Researcher: What surface does the binder cover?

Modeller: A largely hydrophobic helix face and the neighbouring strands and loops of mitochondrial inner membrane protease subunit 1 from Scleractinia. All structures and outcomes here are computed, not measured, and real binding may differ.

Researcher: The target sequence is: MTTRLVHKLLQGGCVTASACCVLNFIWEHVVELIVLSGPSMIPTFNLREDGDLVVTEHLSSYFRTIKKGDVVIVKSPEEPNNLICKRIAAMGGELIRTDTDGKDSFKIPKGHLWLLGDNFEYSKDSRDFGPVPYGLIRGRVCFKVWPVNEFGKVRNPFGDR

The starting binder, two helices joined by a loop, is: EEEEEKEEIKEILKEHERISLKIIHELIKLVKKNGPNENTQKVARVVFQVLITTHFILLFLLQ

Is tyrosine in place of binder Phe60 a gain, a loss or neutral?

Modeller: A predicted loss. Phe60, late in the second helix, rests against target Gln11, Gly12 and Val15. Tyrosine leaves the binder's placement uncertain, perhaps because its hydroxyl suits that patch poorly.

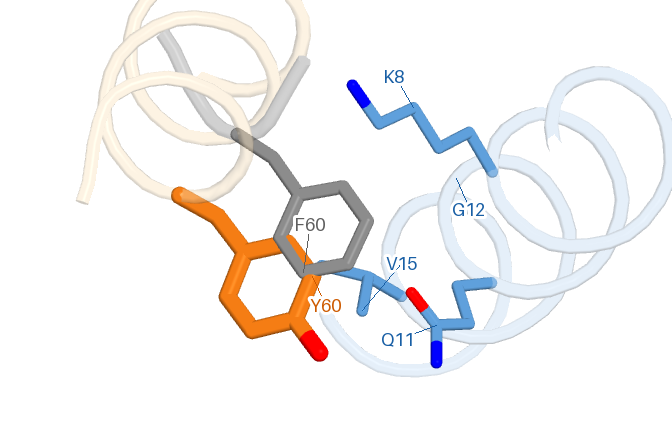
Tyrosine (orange) in place of binder Phe60 (gray), with target Lys8, Gln11, Gly12 and Val15 (blue). Throughout, dashed lines are the polar contacts of just the one model drawn; only those that persist from model to model count as bonds in the text.

Researcher: Is binding gained or reduced with tyrosine in place of binder Gln49?

Modeller: Greatly reduced, in the prediction. Gln49, midway along the second helix, touches target Leu23. No reliable complex emerges with tyrosine, whose ring may crowd the target helix.

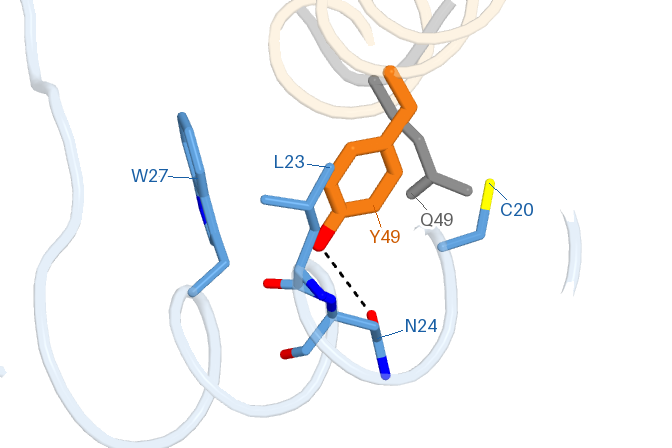
Tyrosine in place of binder Gln49, with target Cys20, Leu23, Asn24 and Trp27.

Researcher: Up, down or flat with leucine in place of binder His25, isoleucine for Val31, threonine for Glu38 and phenylalanine for Leu61?

Modeller: Predicted binding is far down, with no dependable placement. Glu38 had a backbone hydrogen bond to target Asn81 and a salt bridge to target Arg138. Removing its charge may hurt, but the four effects cannot be separated.

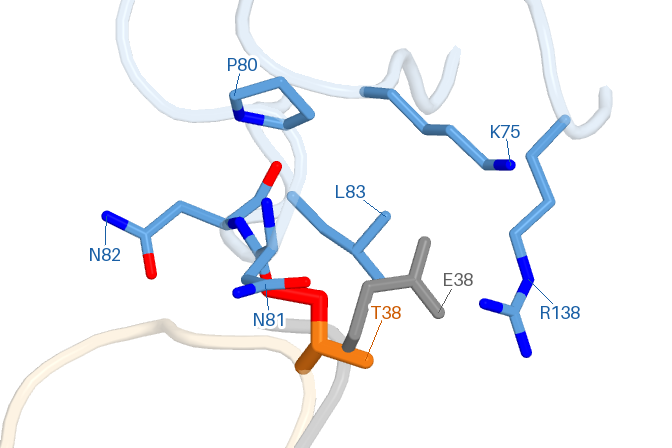
Threonine in place of binder Glu38, with target Asn81, Leu83 and Arg138.

Researcher: How would you label serine in place of binder Glu1?

Modeller: A predicted gain, making this the running best. Neither terminal residue holds the target steadily. Binder Glu2 now meets target Arg4, and binder Leu61 meets target Lys8, so the benefit may be indirect.

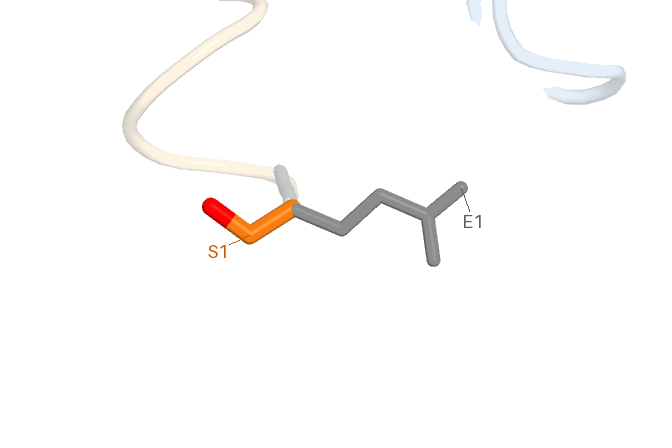
Serine in place of binder Glu1, with the old binder laid onto the new pose.

Researcher: Does lysine in place of binder His25 strengthen or weaken binding?

Modeller: It strengthens predicted binding and is kept. This first-helix histidine only grazed target Trp146, lysine has no steady partner, and binder Leu61 leaves target Lys8. The contacts don't explain the improvement.

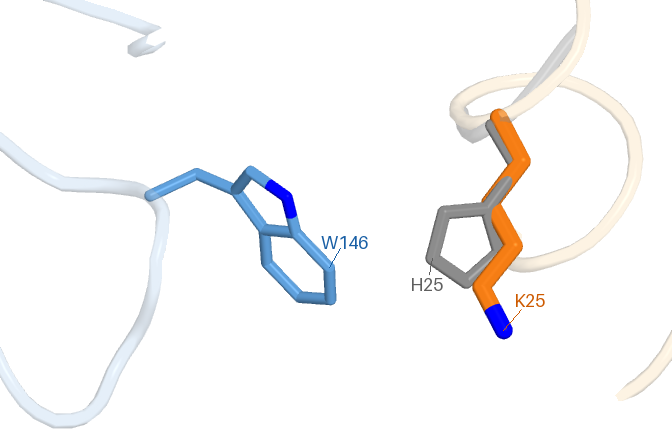
Lysine in place of binder His25, with target Trp146.

Researcher: Which way does binding go with serine in place of binder Asn37 and valines for Ala44 and Thr53?

Modeller: Down, as modelled. Serine brushes target Asn81, Asn82 and Leu83 as before, and Val44 keeps alanine's contact with target Trp27. Val53 sits more loosely against target Thr16, though this round cannot assign blame.

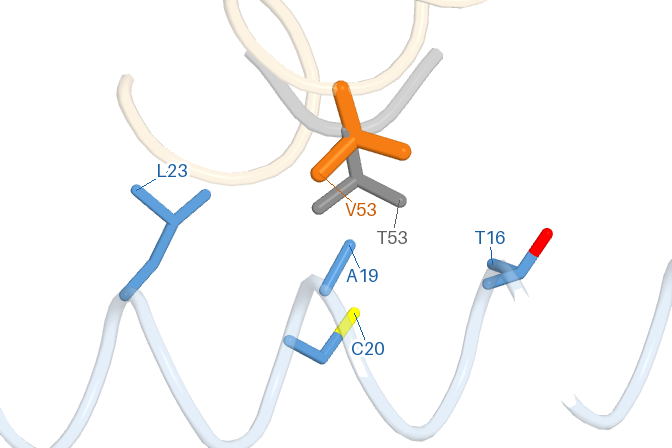
Valine in place of binder Thr53, with target Thr16, Ala19, Cys20 and Leu23.

Researcher: Gain, loss or neutral for methionine in place of binder Pro36?

Modeller: A large predicted loss. This loop position keeps its backbone bond to target Leu83 and adds packing there and on target Leu36 and Ser37. But binder Ile28 leaves target Val35, and binder Gln41 trades hydrogen bonds with target Glu32 and Leu33 for one with Val35. Removing proline's rigidity may shift its neighbours.

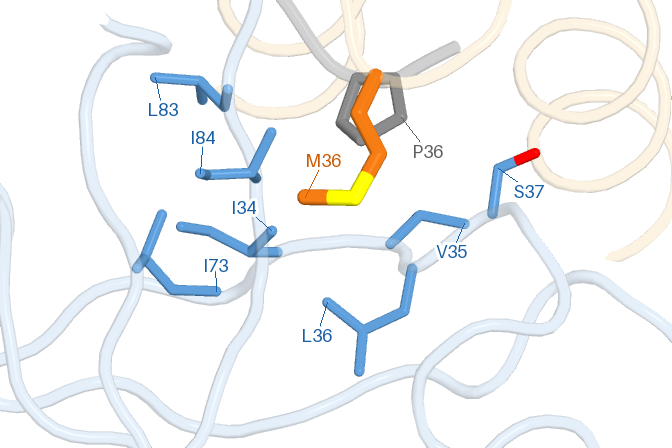
Methionine in place of binder Pro36, with target Leu36, Ser37 and Leu83.

Researcher: Is binding gained or reduced with only valine in place of binder Thr53?

Modeller: Sharply reduced, by prediction, with no trustworthy pose. Threonine lay against target Thr16. Valine is similar in size, so the hydroxyl may matter in this version of the binder.

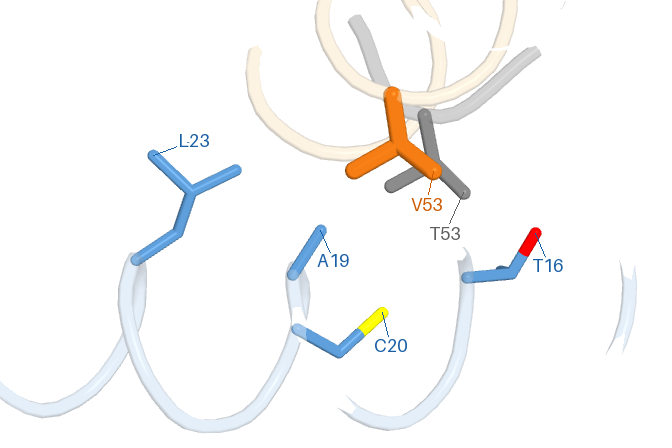
Valine in place of binder Thr53, with target Thr16, Ala19, Cys20 and Leu23.

Researcher: Up, down or flat with aspartate in place of binder Glu2, glutamine for Glu5, arginine for Glu38 and methionine for Ile57?

Modeller: Far down in the model, which finds no settled complex. Glu5 and Glu38 had salt bridges to target Lys8 and Arg138, and Ile57 touched target Thr16. Neutralising one charge and reversing the other are plausible causes, though neither is isolated.

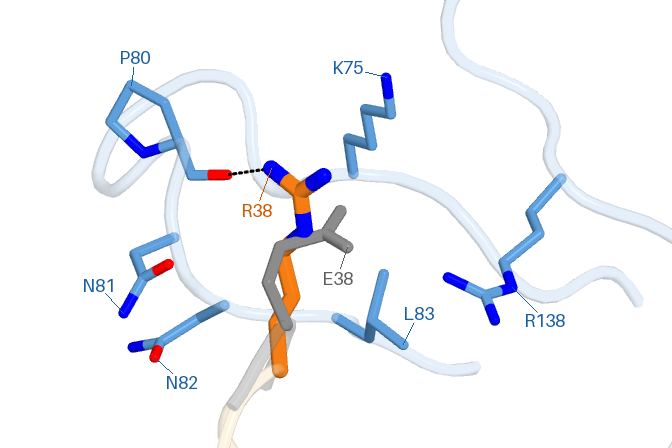
Arginine in place of binder Glu38, with target Lys75, Asn81 and Arg138.

Researcher: What label fits histidine in place of binder Val31?

Modeller: A large computed loss. This first-helix position still touches target Val35, but binder Arg45 loses its hydrogen bond to target Asn24, and binder Gln49 leaves target Leu23. The bigger, more polar ring may tilt the binder.

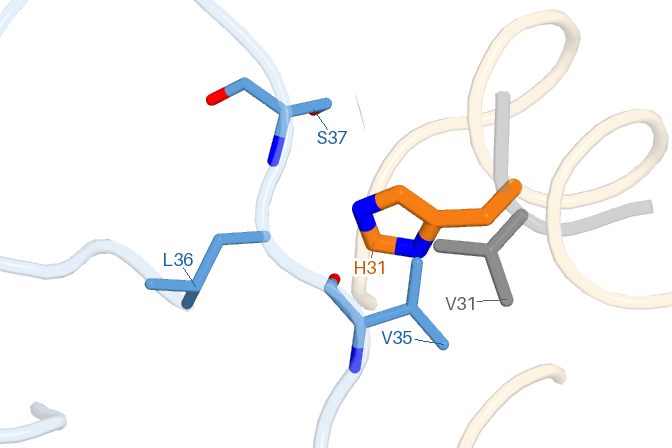
Histidine in place of binder Val31, with target Val35, Leu36 and Ser37.

Researcher: Is binding gained or reduced with glutamate in place of binder Lys22?

Modeller: Neither; predicted binding is about the same, and lysine stays. Both lack a steady target partner, which probably makes the charge reversal tolerable.

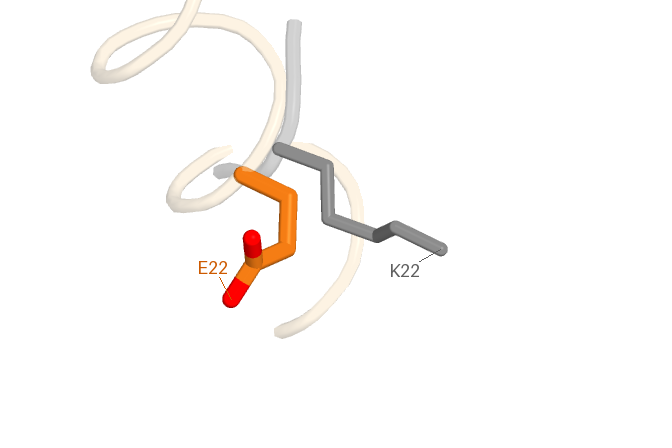
Glutamate in place of binder Lys22.

Researcher: Which way with alanines in place of binder Val31 and Lys32, plus methionine for Pro36?

Modeller: Roughly flat in prediction, so the running best stands. Ala31 still touches target Val35. Ala32 gives up a salt bridge to target Glu49 and a hydrogen bond to Asp50, while its backbone bonds to target Ser37. Met36 spreads across target Leu36, Ser37, Leu83, Ile84 and Cys85. Smaller neighbours seem to offset methionine's earlier cost.

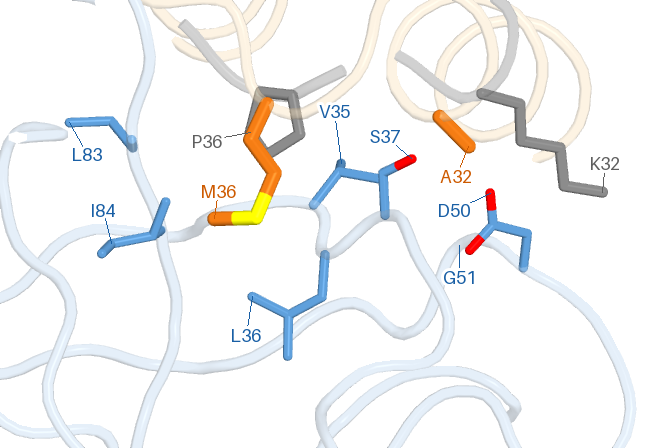
Methionine and alanine in place of binder Pro36 and Lys32, with target Ser37, Asp50 and Leu83.

Researcher: Gain, loss or neutral for just serine in place of binder Asn37?

Modeller: A large predicted loss, with no convincing placement. This loop asparagine only skims target Asn81, Asn82 and Leu83, so its contacts hardly explain the drop.

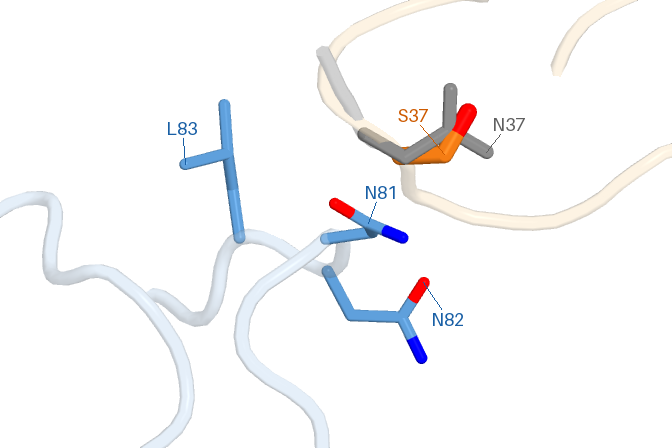
Serine in place of binder Asn37, with target Asn81, Asn82 and Leu83.

Researcher: Does tyrosine in place of binder Gly35 raise or reduce binding?

Modeller: It greatly reduces expected binding. Glycine lightly touched target Ser37, and tyrosine leaves the pose unresolved. The loop may need glycine's flexibility or small size.

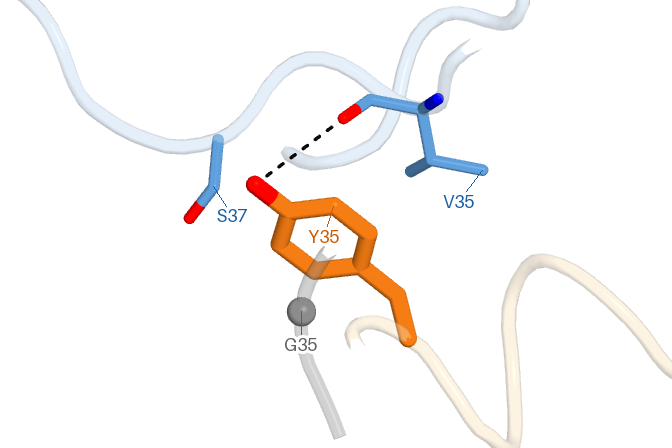
Tyrosine in place of binder Gly35, with target Val35 and Ser37.

Researcher: Up, down or flat with tyrosine in place of binder Leu21, alanine for Lys32, methionine for Pro36 and serine for Asn37?

Modeller: Up, as predicted, and all four enter the running best. Tyr21 keeps leucine's contact with target Trp146, now joined by binder Ile24 and Lys25. Ala32 again trades lysine's polar bonds for a backbone bond to target Ser37, and Met36 covers target Leu36, Ser37, Leu83 and Ile84. Binder Ser37 stays peripheral, and binder Gln41 loses its hold on the target strand. Broader hydrophobic packing may outweigh that, but no single substitution earns the credit.

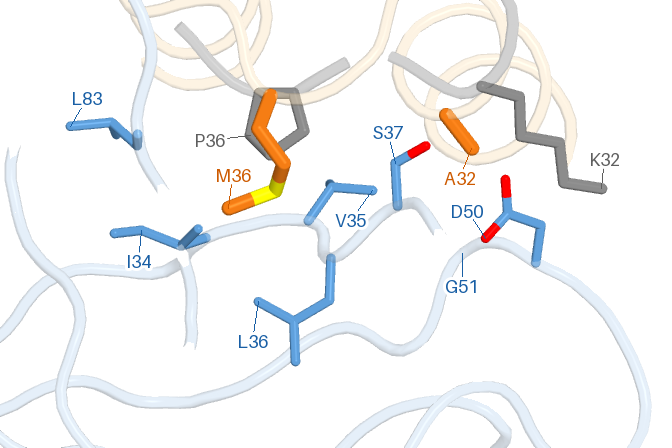
Methionine and alanine in place of binder Pro36 and Lys32, with target Leu36, Ser37, Asp50 and Leu83.

Researcher: How would you label valine in place of binder Ile28, alanine for Val31 and valine for Thr53?

Modeller: A predicted gain, and all are carried forward. Val28 releases target Leu53 but keeps target Val35, Gly51 and Trp146. Ala31 stays on target Val35, and Val53 settles against target Cys20, which threonine only grazed. Binder Gln41 and Phe48 gain packing on target Ile34 and Val35, respectively. Trimming the first helix may allow a closer fit that accommodates the previously costly Val53.

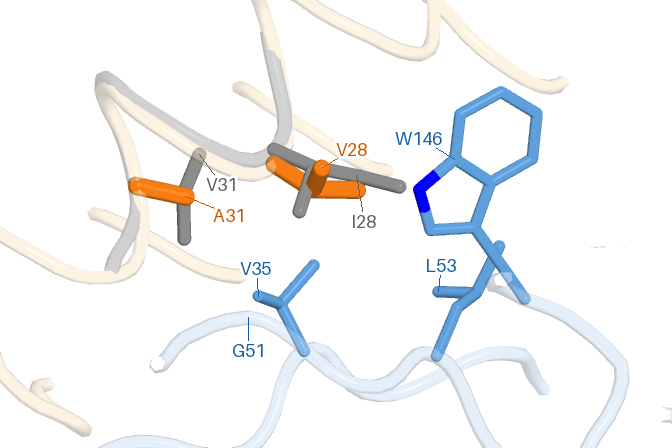
Valine and alanine in place of binder Ile28 and Val31, with target Val35, Gly51, Leu53 and Trp146.

Researcher: Is binding gained or reduced with glycine in place of binder Ala31, tyrosine for Glu38, methionine for Gln41 and leucine for Ile57?

Modeller: Much reduced, in the model. Gly31 scarcely reaches target Val35, which also loses its hydrogen bond from binder Gln41 and its packing with binder Val28 and Phe48. Tyr38 keeps glutamate's contacts, while position 57 shifts from target Thr16 to Gly12. Loosening around target Val35 is a likely cause, though no substitution is isolated.

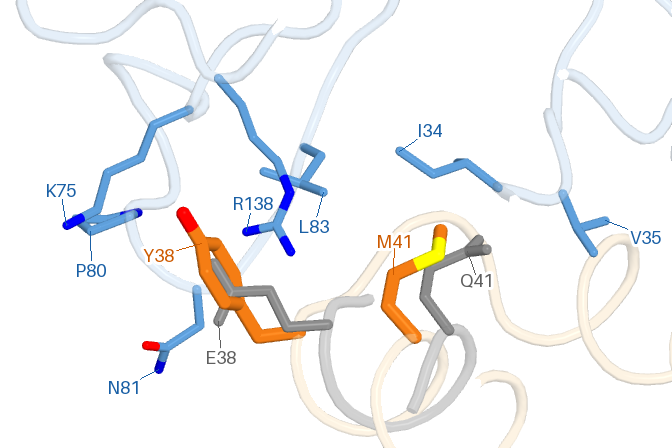
Tyrosine and methionine in place of binder Glu38 and Gln41, with target Ile34, Val35, Asn81 and Leu83.

Researcher: Which design is best overall?

Modeller: The one from the round introducing Val28, Ala31 and Val53 together. It has a confidently modelled interface and is predicted to bind far better than the start: SEEEEKEEIKEILKEHERISYKIIKELVKLAAKNGMSENTQKVARVVFQVLIVTHFILLFLLQ

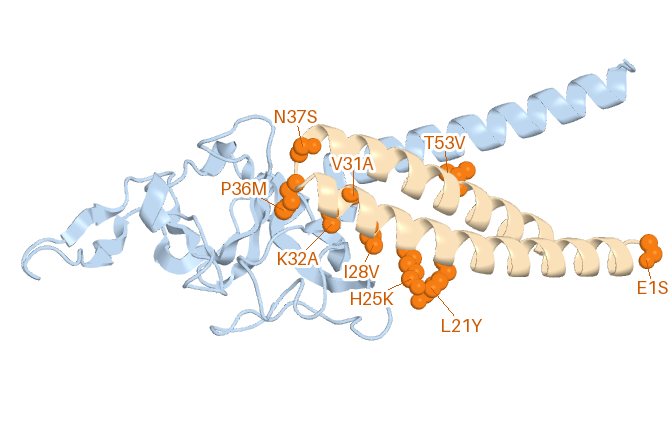
The final complex, with the target pale blue, the binder pale orange and side chains that differ from the start as orange spheres.

Researcher: What does this target want from a binder?

Modeller: The predictions favor hydrophobic packing supported by a few polar bonds. On the binder's first helix, Tyr21, Ile24 and Lys25 gather at target Trp146, while compact Val28 and Ala31 cover target Val35. In the loop, Met36 reaches target Leu36 and Leu83, but is favored only in a combination that includes small Ala32.

On the second helix, nonpolar Phe48 spans target Trp27 and the strands, while Ile52, Val53 and Ile57 follow the target helix. Binder Glu38 and Gln41 hydrogen-bond to the target backbone, binder Arg45 and Gln49 bond to target Asn24, and Arg45 also pairs with target Glu28.

The predictions disfavor bulky rings at binder positions 31, 35 and 49, and tyrosine at 60. Every combination replacing binder Glu38 also fares poorly. Context matters throughout: binder Met36, Ser37 and Val53 each lower predicted binding alone, yet all belong to the best design.